# Tuning a helical minibinder against UPF0201 protein DRJ21_01740

Our target is UPF0201 protein DRJ21_01740 from the TACK group, possibly just one domain of it, and our binder has 63 residues.

Target sequence: MKMLKVIVEAEVKPTEDIEKVKKAILNVFEPSEIKIEDRMGRKFVIAVGVGANCLLKLHSLLRREQILDAARKMMKRWSMQDKVIFFLNKQAAFMGHLSFCLPERESPLGPIRFEISCKNSKEVIDWLAPPTSRGKPLFEREPPK

Starting design: MTKREQIIALYEELDEDGKDDIEWYIGFVKPGPDPLAQASDEELEKILAYAQEFVEAYRRAQQ

The two are predicted to dock like this:
Amino acid sequence: MKMLKVIVEAEVKPTEDIEKVKKAILNVFEPSEIKIEDRMGRKFVIAVGVGANCLLKLHSLLRREQILDAARKMMKRWSMQDKVIFFLNKQAAFMGHLSFCLPERESPLGPIRFEISCKNSKEVIDWLAPPTSRGKPLFEREPPK
Amino acid sequence: MTKREQIIALYEELDEDGKDDIEWYIGFVKPGPDPLAQASDEELEKILAYAQEFVEAYRRAQQ
Repeated sequence: MKMLKVIVEAEVKPTEDIEKVKKAILNVFEPSEIKIEDRMGRKFVIAVGVGANCLLKLHSLLRREQILDAARKMMKRWSMQDKVIFFLNKQAAFMGHLSFCLPERESPLGPIRFEISCKNSKEVIDWLAPPTSRGKPLFEREPPK
Repeated sequence: MTKREQIIALYEELDEDGKDDIEWYIGFVKPGPDPLAQASDEELEKILAYAQEFVEAYRRAQQ
């Protein structure tokens, strides 16, 4: 049995409160572990989850905010066979909202980066952000294992 | 009809976004140039199954 492994990370800029960065991540992700790492003098909040359950909050938010089309395009952009990678605006996440962004230049505070290691990235993307027609999902998949 | 012909017929029913999704899936199953011409029968079966499911959902959504 192969389970998803999800790593979510965000830099804590010198002007930022580490607890606010943690809250931004927790608003969009349900980790089993959170830790702080120092990388060459830069602090990062690293949140880790295993299995689809850690993504259920994200799954719900994607539908509530009606952004499945944008999410699908952004997830496909950096996807590989066994990885789904995308970026969220940190400030929007702190406010409880989802806003997909590019890895550079869209936010002075840097993004929240999601990396989902998986057996089949297509199945993960189809579950999180299925294709839509007239704003409605064409299908709803079961959570990947 | 051949599997390739069936896939093409299903593809032609879709709007631009649906066509893009089918092309993405085809490239996922058979990377490289001219994937429908290069795909094995097994690969064509996978592509056809996905296209059928996608188009069926698309048709329901148009109602």

The binder sits on the target through its second and third helices. On helix 2, Asp20 forms a salt bridge with the target's Lys76, and Asp21 with Arg72 and Lys76. The neighboring Trp24, Tyr25 and Phe28 gather around the target's Lys122.

On helix 3, Tyr50 also meets Lys122. Further along, the binder faces target loop residues: Glu53 pairs with Arg141, Phe54 and Ala57 rest against Leu138, and Gln62 hydrogen-bonds to Ser133.

Every structure and every verdict on binding here is computed, not measured. Each trial edits one binder residue in the parent, the best design up to that point.

## 1. Position 28, leucine

Problem: What happens with leucine in place of Phe28?

Solution: The design ranks far higher and becomes the parent. Phenylalanine lay against the target's Gln81, Asn120 and Lys122, whereas leucine settles against Met80 and Gln81. The binder's Trp24 gains a hydrogen bond to target Ser79, while Ala57 eases off Leu138. The smaller, branched side chain may fit this loop better and let its neighbor seat more snugly.

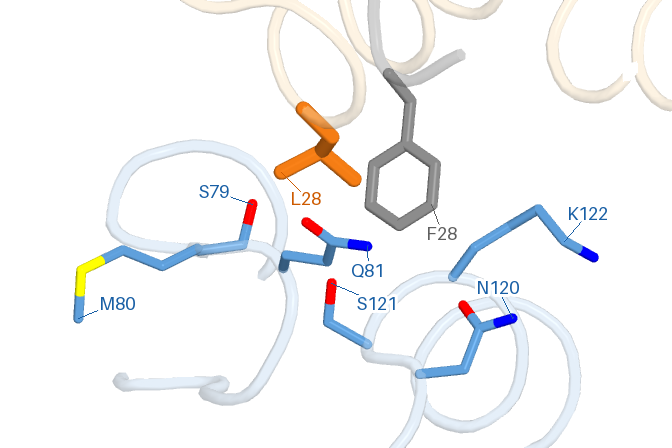
Leucine (orange) in place of Phe28 (gray), with target residues in blue, including Met80, Gln81, Asn120 and Lys122. In every panel, a dashed line is a polar contact in that particular model; the discussion ignores those that don't recur across predictions.

## 2. Position 43, aspartate

Problem: Does aspartate in place of Glu43 make a difference?

Solution: The ranking hardly moves, so the parent stays. Neither side chain keeps a steady contact with the target, and the edit preserves the negative charge.

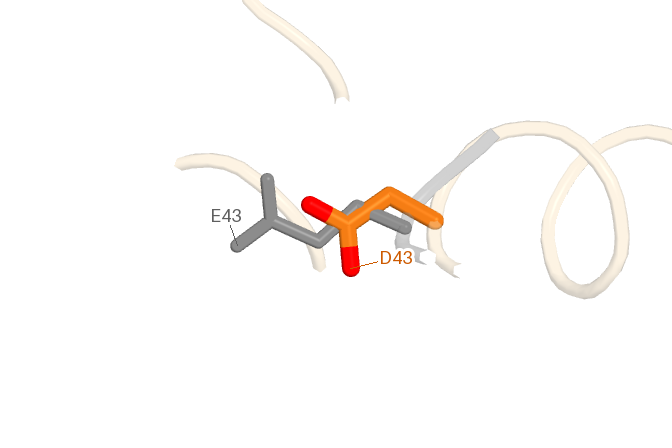
Aspartate in place of Glu43, with no target residue near enough to draw.

## 3. Position 21, arginine

Problem: How does arginine fare in place of Asp21?

Solution: It ranks far lower and is dropped. Aspartate formed salt bridges with the target's Arg72 and Lys76, but the variant cannot be placed on the target with confidence. A positive side chain facing two positive partners probably turns attraction into repulsion.

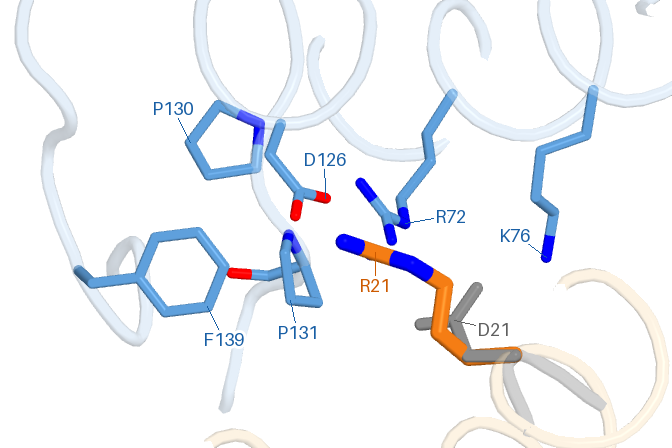
Arginine in place of Asp21, overlaid on the parent's pose near target Arg72 and Lys76.

## 4. Position 50, phenylalanine

Problem: What about phenylalanine in place of Tyr50?

Solution: The two rank about level, and tyrosine stays. Both rings lie against the target's Lys122, so the hydroxyl seems to add little in this parent. The binder's Gln62 recovers its starting hydrogen bond to target Ser133, with no evident benefit.

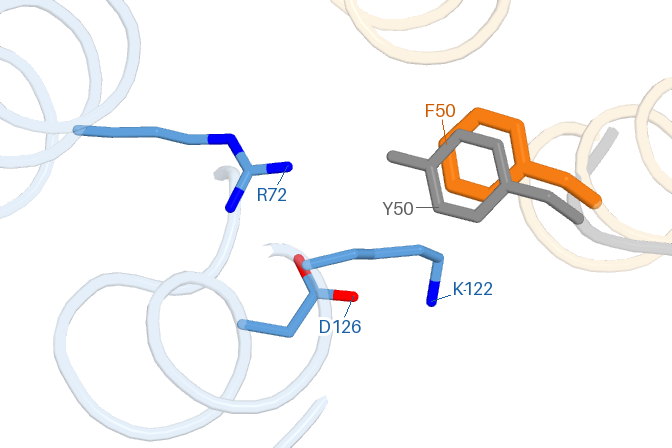
Phenylalanine in place of Tyr50, beside target Arg72, Lys122 and Asp126.

## 5. Position 58, tryptophan

Problem: What does tryptophan do in place of Tyr58?

Solution: This variant ranks higher and takes over as parent. Old and new rings alike only graze the target's Leu138. The hydrogen bond from binder Gln62 to Ser133 appears here too, but it brought no gain in trial 4, so the contacts leave the improvement unexplained.

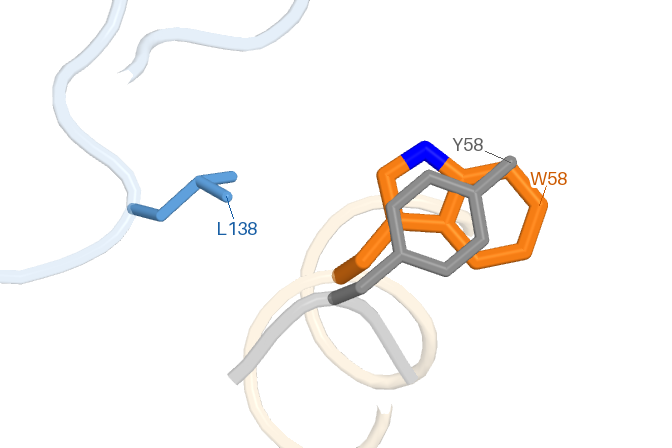
Tryptophan in place of Tyr58, next to target Leu138.

## 6. Position 54, tyrosine

Problem: How does the design respond to tyrosine in place of Phe54?

Solution: It ranks higher, and the edit is carried forward. Tyrosine keeps phenylalanine's contacts with the target's Pro131 and Leu138, nonpolar side chains that suit a flat ring. Next door, the binder's Glu53 now nestles against target Arg141. The hydroxyl shows no bond of its own, so it may help by subtly shifting how helix 3 sits.

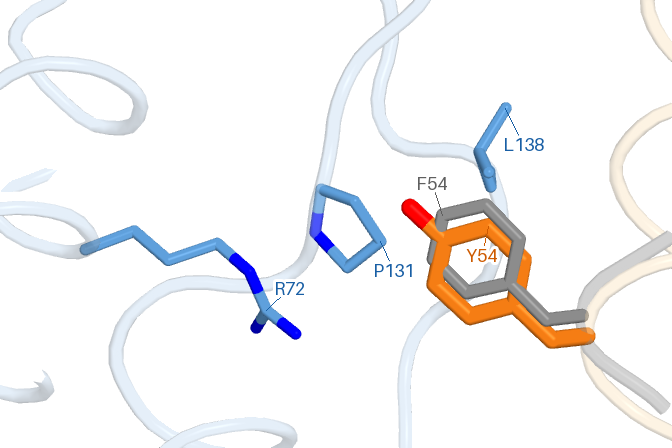
Tyrosine in place of Phe54, with target Arg72, Pro131 and Leu138.

## 7. Position 24, lysine

Problem: What follows from lysine in place of Trp24?

Solution: The variant ranks far lower, and tryptophan stays. Its broad ring lay against the target's Lys76, Lys122 and Ile125 and hydrogen-bonded to Ser79. With lysine, no reliable binding arrangement emerges. Losing that surface and adding positive charge between two lysines probably both hurt.

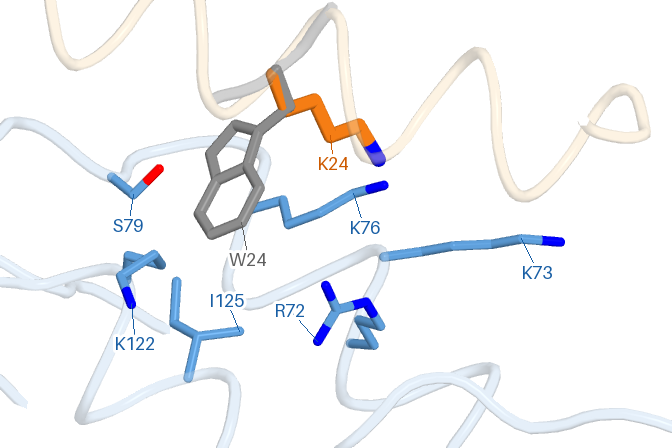
Lysine in place of Trp24, overlaid on the parent's pose among target Lys76, Ser79, Lys122 and Ile125.

## 8. Position 21, glutamine

Problem: What is the effect of glutamine in place of Asp21?

Solution: It too ranks far below the parent and is set aside. The modelled placement becomes uncertain. Glutamine can hydrogen-bond but cannot form aspartate's salt bridges with target Arg72 and Lys76, which suggests that polarity alone is not enough.

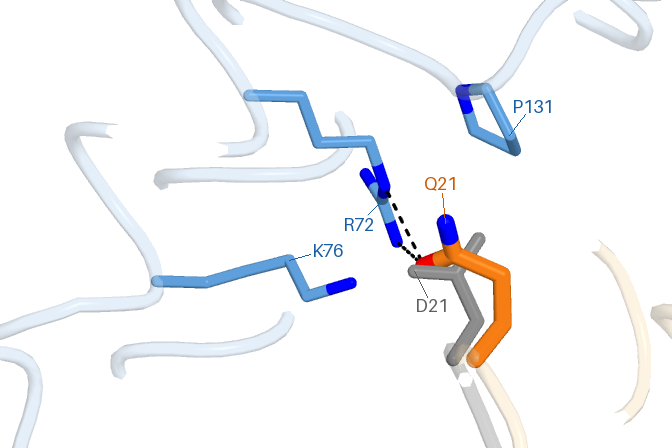
Glutamine in place of Asp21, with target Arg72, Lys76 and Pro131.

## 9. Position 28, methionine

Problem: How does methionine compare in place of Leu28?

Solution: Methionine ranks far lower, so leucine remains. In the current parent, leucine presses against the target's Ser79 and Met80. Methionine merely brushes those two, Gln81 and Ser121, and binder Trp24 loses its hydrogen bond to Ser79. Both residues are hydrophobic and similar in size, so shape appears to matter.

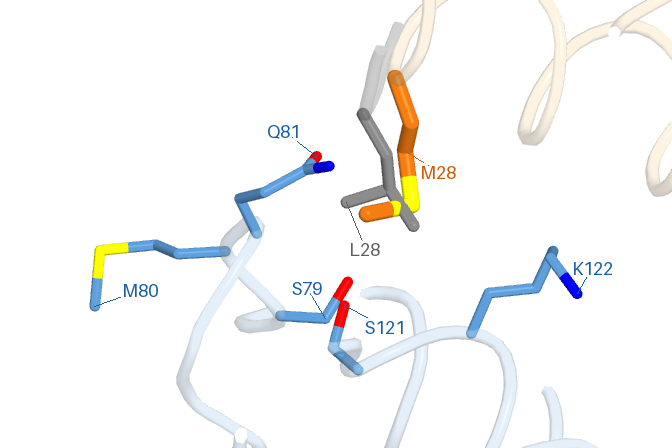
Methionine in place of Leu28, near target Ser79, Met80, Gln81 and Ser121.

## 10. Position 24, histidine

Problem: What changes with histidine in place of Trp24?

Solution: The design ranks lower and is not kept. Histidine retains the hydrogen bond to target Ser79 and the contact with Lys76, even adding a bond to the Lys76 backbone. But the smaller ring gives up Lys122 and Ile125, and binder Tyr50 loses a hydrogen bond the parent makes to target Arg72. An extra polar contact apparently cannot replace tryptophan's breadth.

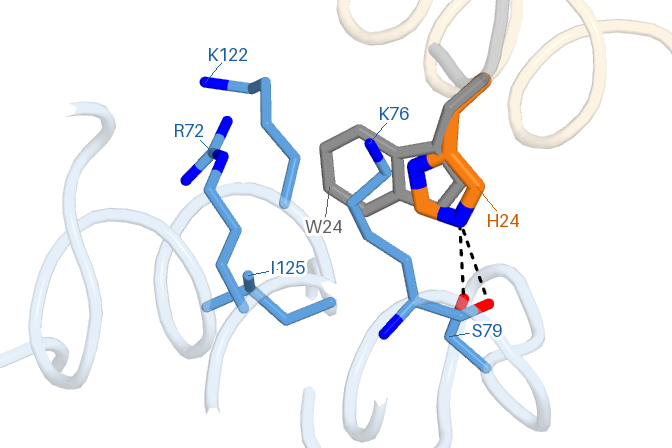
Histidine in place of Trp24, with target Lys76, Ser79, Lys122 and Ile125.

## 11. Position 28, threonine

Problem: Where does threonine in place of Leu28 land?

Solution: It ranks far lower, leaving the parent unchanged. Short and partly polar, threonine leaves the target's Ser79 and Met80 and only skims Gln81. The binder also loses the hydrogen bonds from Trp24 to Ser79 and Tyr50 to Arg72, plus Glu53's packing against Arg141. A poor fit here seems to unsettle both helices.

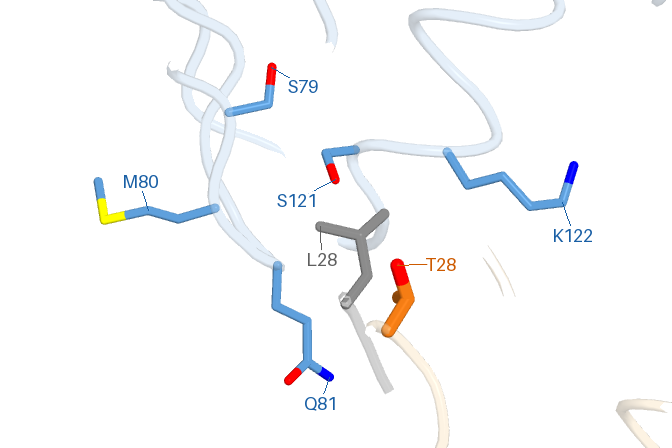
Threonine in place of Leu28, near target Ser79, Met80 and Gln81.

## 12. Position 28, tyrosine

Problem: And tyrosine in place of Leu28?

Solution: This edit also ranks far lower and is discarded. Like the original phenylalanine, the ring lies against target Gln81, Asn120 and Lys122 rather than Ser79 and Met80. It adds a hydrogen bond to Asn120, but Trp24, Tyr50 and Glu53 suffer the same losses as with threonine. Where this side chain sits seems to count for more than how much it touches.

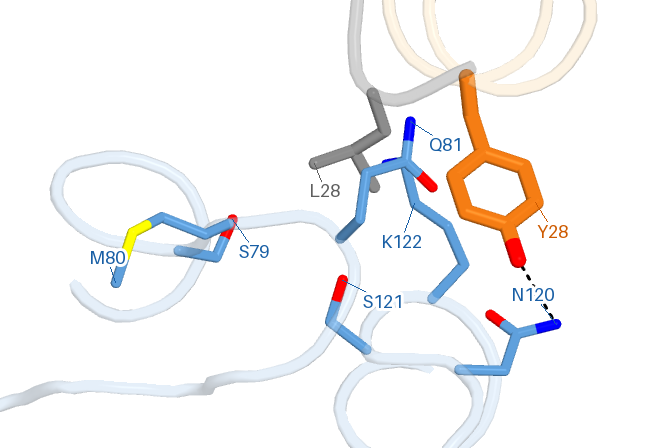
Tyrosine in place of Leu28, with target Ser79, Met80, Gln81, Asn120 and Lys122.

## 13. Position 54, glycine

Problem: What comes of glycine in place of Tyr54?

Solution: The result ranks far lower, and tyrosine is retained. Without a side chain, the contacts with target Pro131 and Leu138 vanish. Binder Glu53 stops packing against Arg141, and Gln62 loses its bond to Ser133. The ring probably anchors this stretch, and glycine's flexibility may also weaken the helix.

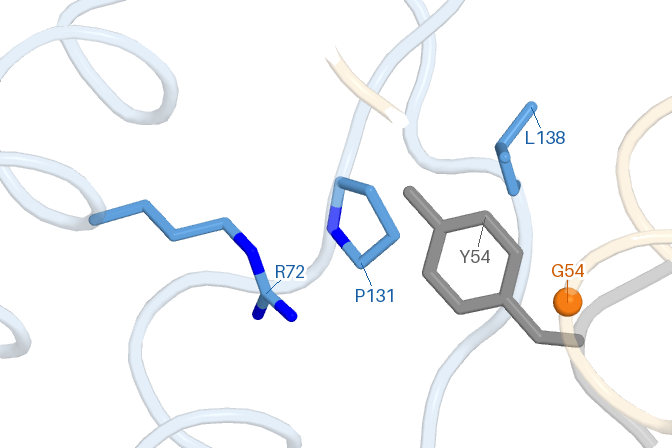
Glycine in place of Tyr54, opposite target Pro131 and Leu138.

## 14. Position 28, valine

Problem: How does valine do in place of Leu28?

Solution: The parent stands, as valine ranks far lower. It rests against the target's Gln81 instead of Ser79 and Met80, with no losses seen elsewhere. One carbon shorter than leucine and branched nearer the backbone, it probably lacks the reach.

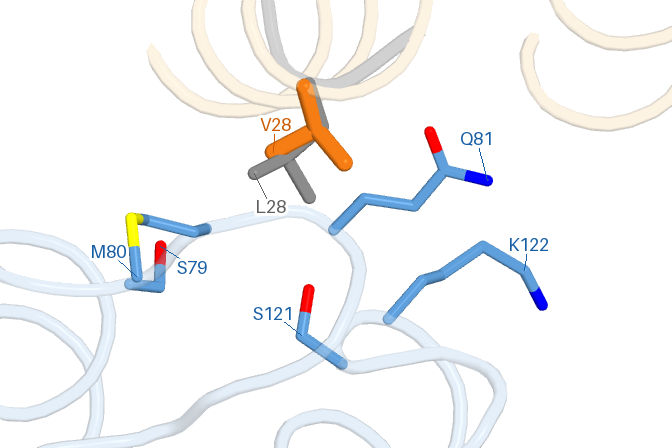
Valine in place of Leu28, near target Ser79, Met80 and Gln81.

## 15. Position 21, methionine

Problem: What does methionine bring in place of Asp21?

Solution: It ranks far lower and is rejected. Again, the complex cannot be modelled with confidence. Positive, polar and hydrophobic replacements have now failed alike, pointing to the negative charge facing target Arg72 and Lys76 as the likely requirement.

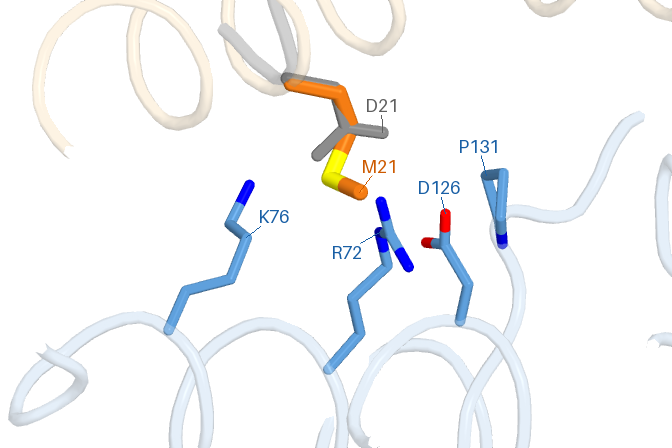
Methionine in place of Asp21, overlaid on the parent's pose near target Arg72 and Lys76.

## 16. Position 57, glycine

Problem: What happens with glycine in place of Ala57?

Solution: The design ranks far lower, so alanine stays. Alanine lightly touched the target's Leu138 and Phe139. Glycine grazes only Leu138, and binder Glu53 loses its packing against Arg141. These small changes hardly explain so large a drop, which may instead reflect glycine destabilizing helix 3.

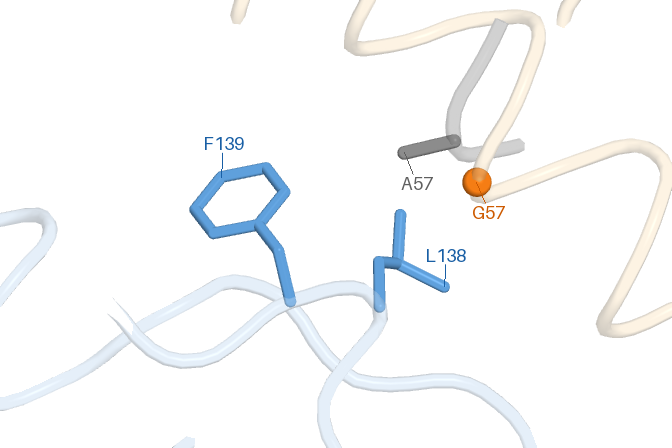
Glycine in place of Ala57, beside target Leu138 and Phe139.

## What this target wants

The best design comes from trial 6 and carries leucine in place of Phe28, tyrosine in place of Phe54 and tryptophan in place of Tyr58. It ranks far higher than the start, with a confidently predicted interface.

Final design: MTKREQIIALYEELDEDGKDDIEWYIGLVKPGPDPLAQASDEELEKILAYAQEYVEAWRRAQQ

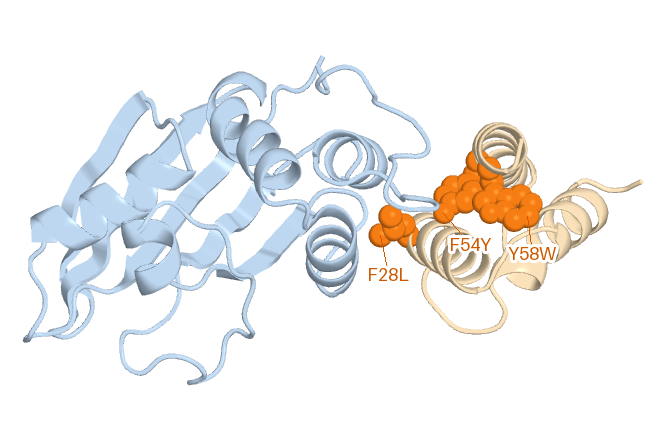
The final complex, with the target in pale blue, the binder in pale orange and the side chains that differ from the start as orange spheres.

On the binder's helix 2, the predictions favor aspartate at 21, facing the target's Arg72 and Lys76, and tryptophan at 24, spanning Lys76, Lys122 and Ile125 while hydrogen-bonding to Ser79. Position 28 is especially particular: leucine, set against Ser79 and Met80, outranks every shorter, unbranched or aromatic alternative tried.

On helix 3, they favor a ring at 54 against the target's Pro131 and Leu138, with tyrosine ahead of phenylalanine, plus alanine at 57 and tryptophan at 58 beside Leu138. Either tyrosine or phenylalanine served at 50 when tested. Binder Tyr25, Glu53 and Gln62 also make contacts, but were never edited.

The changes predicted to weaken binding are removing the negative charge at 21, putting a smaller or positive side chain at 24, moving away from leucine at 28, and placing glycine at 54 or 57.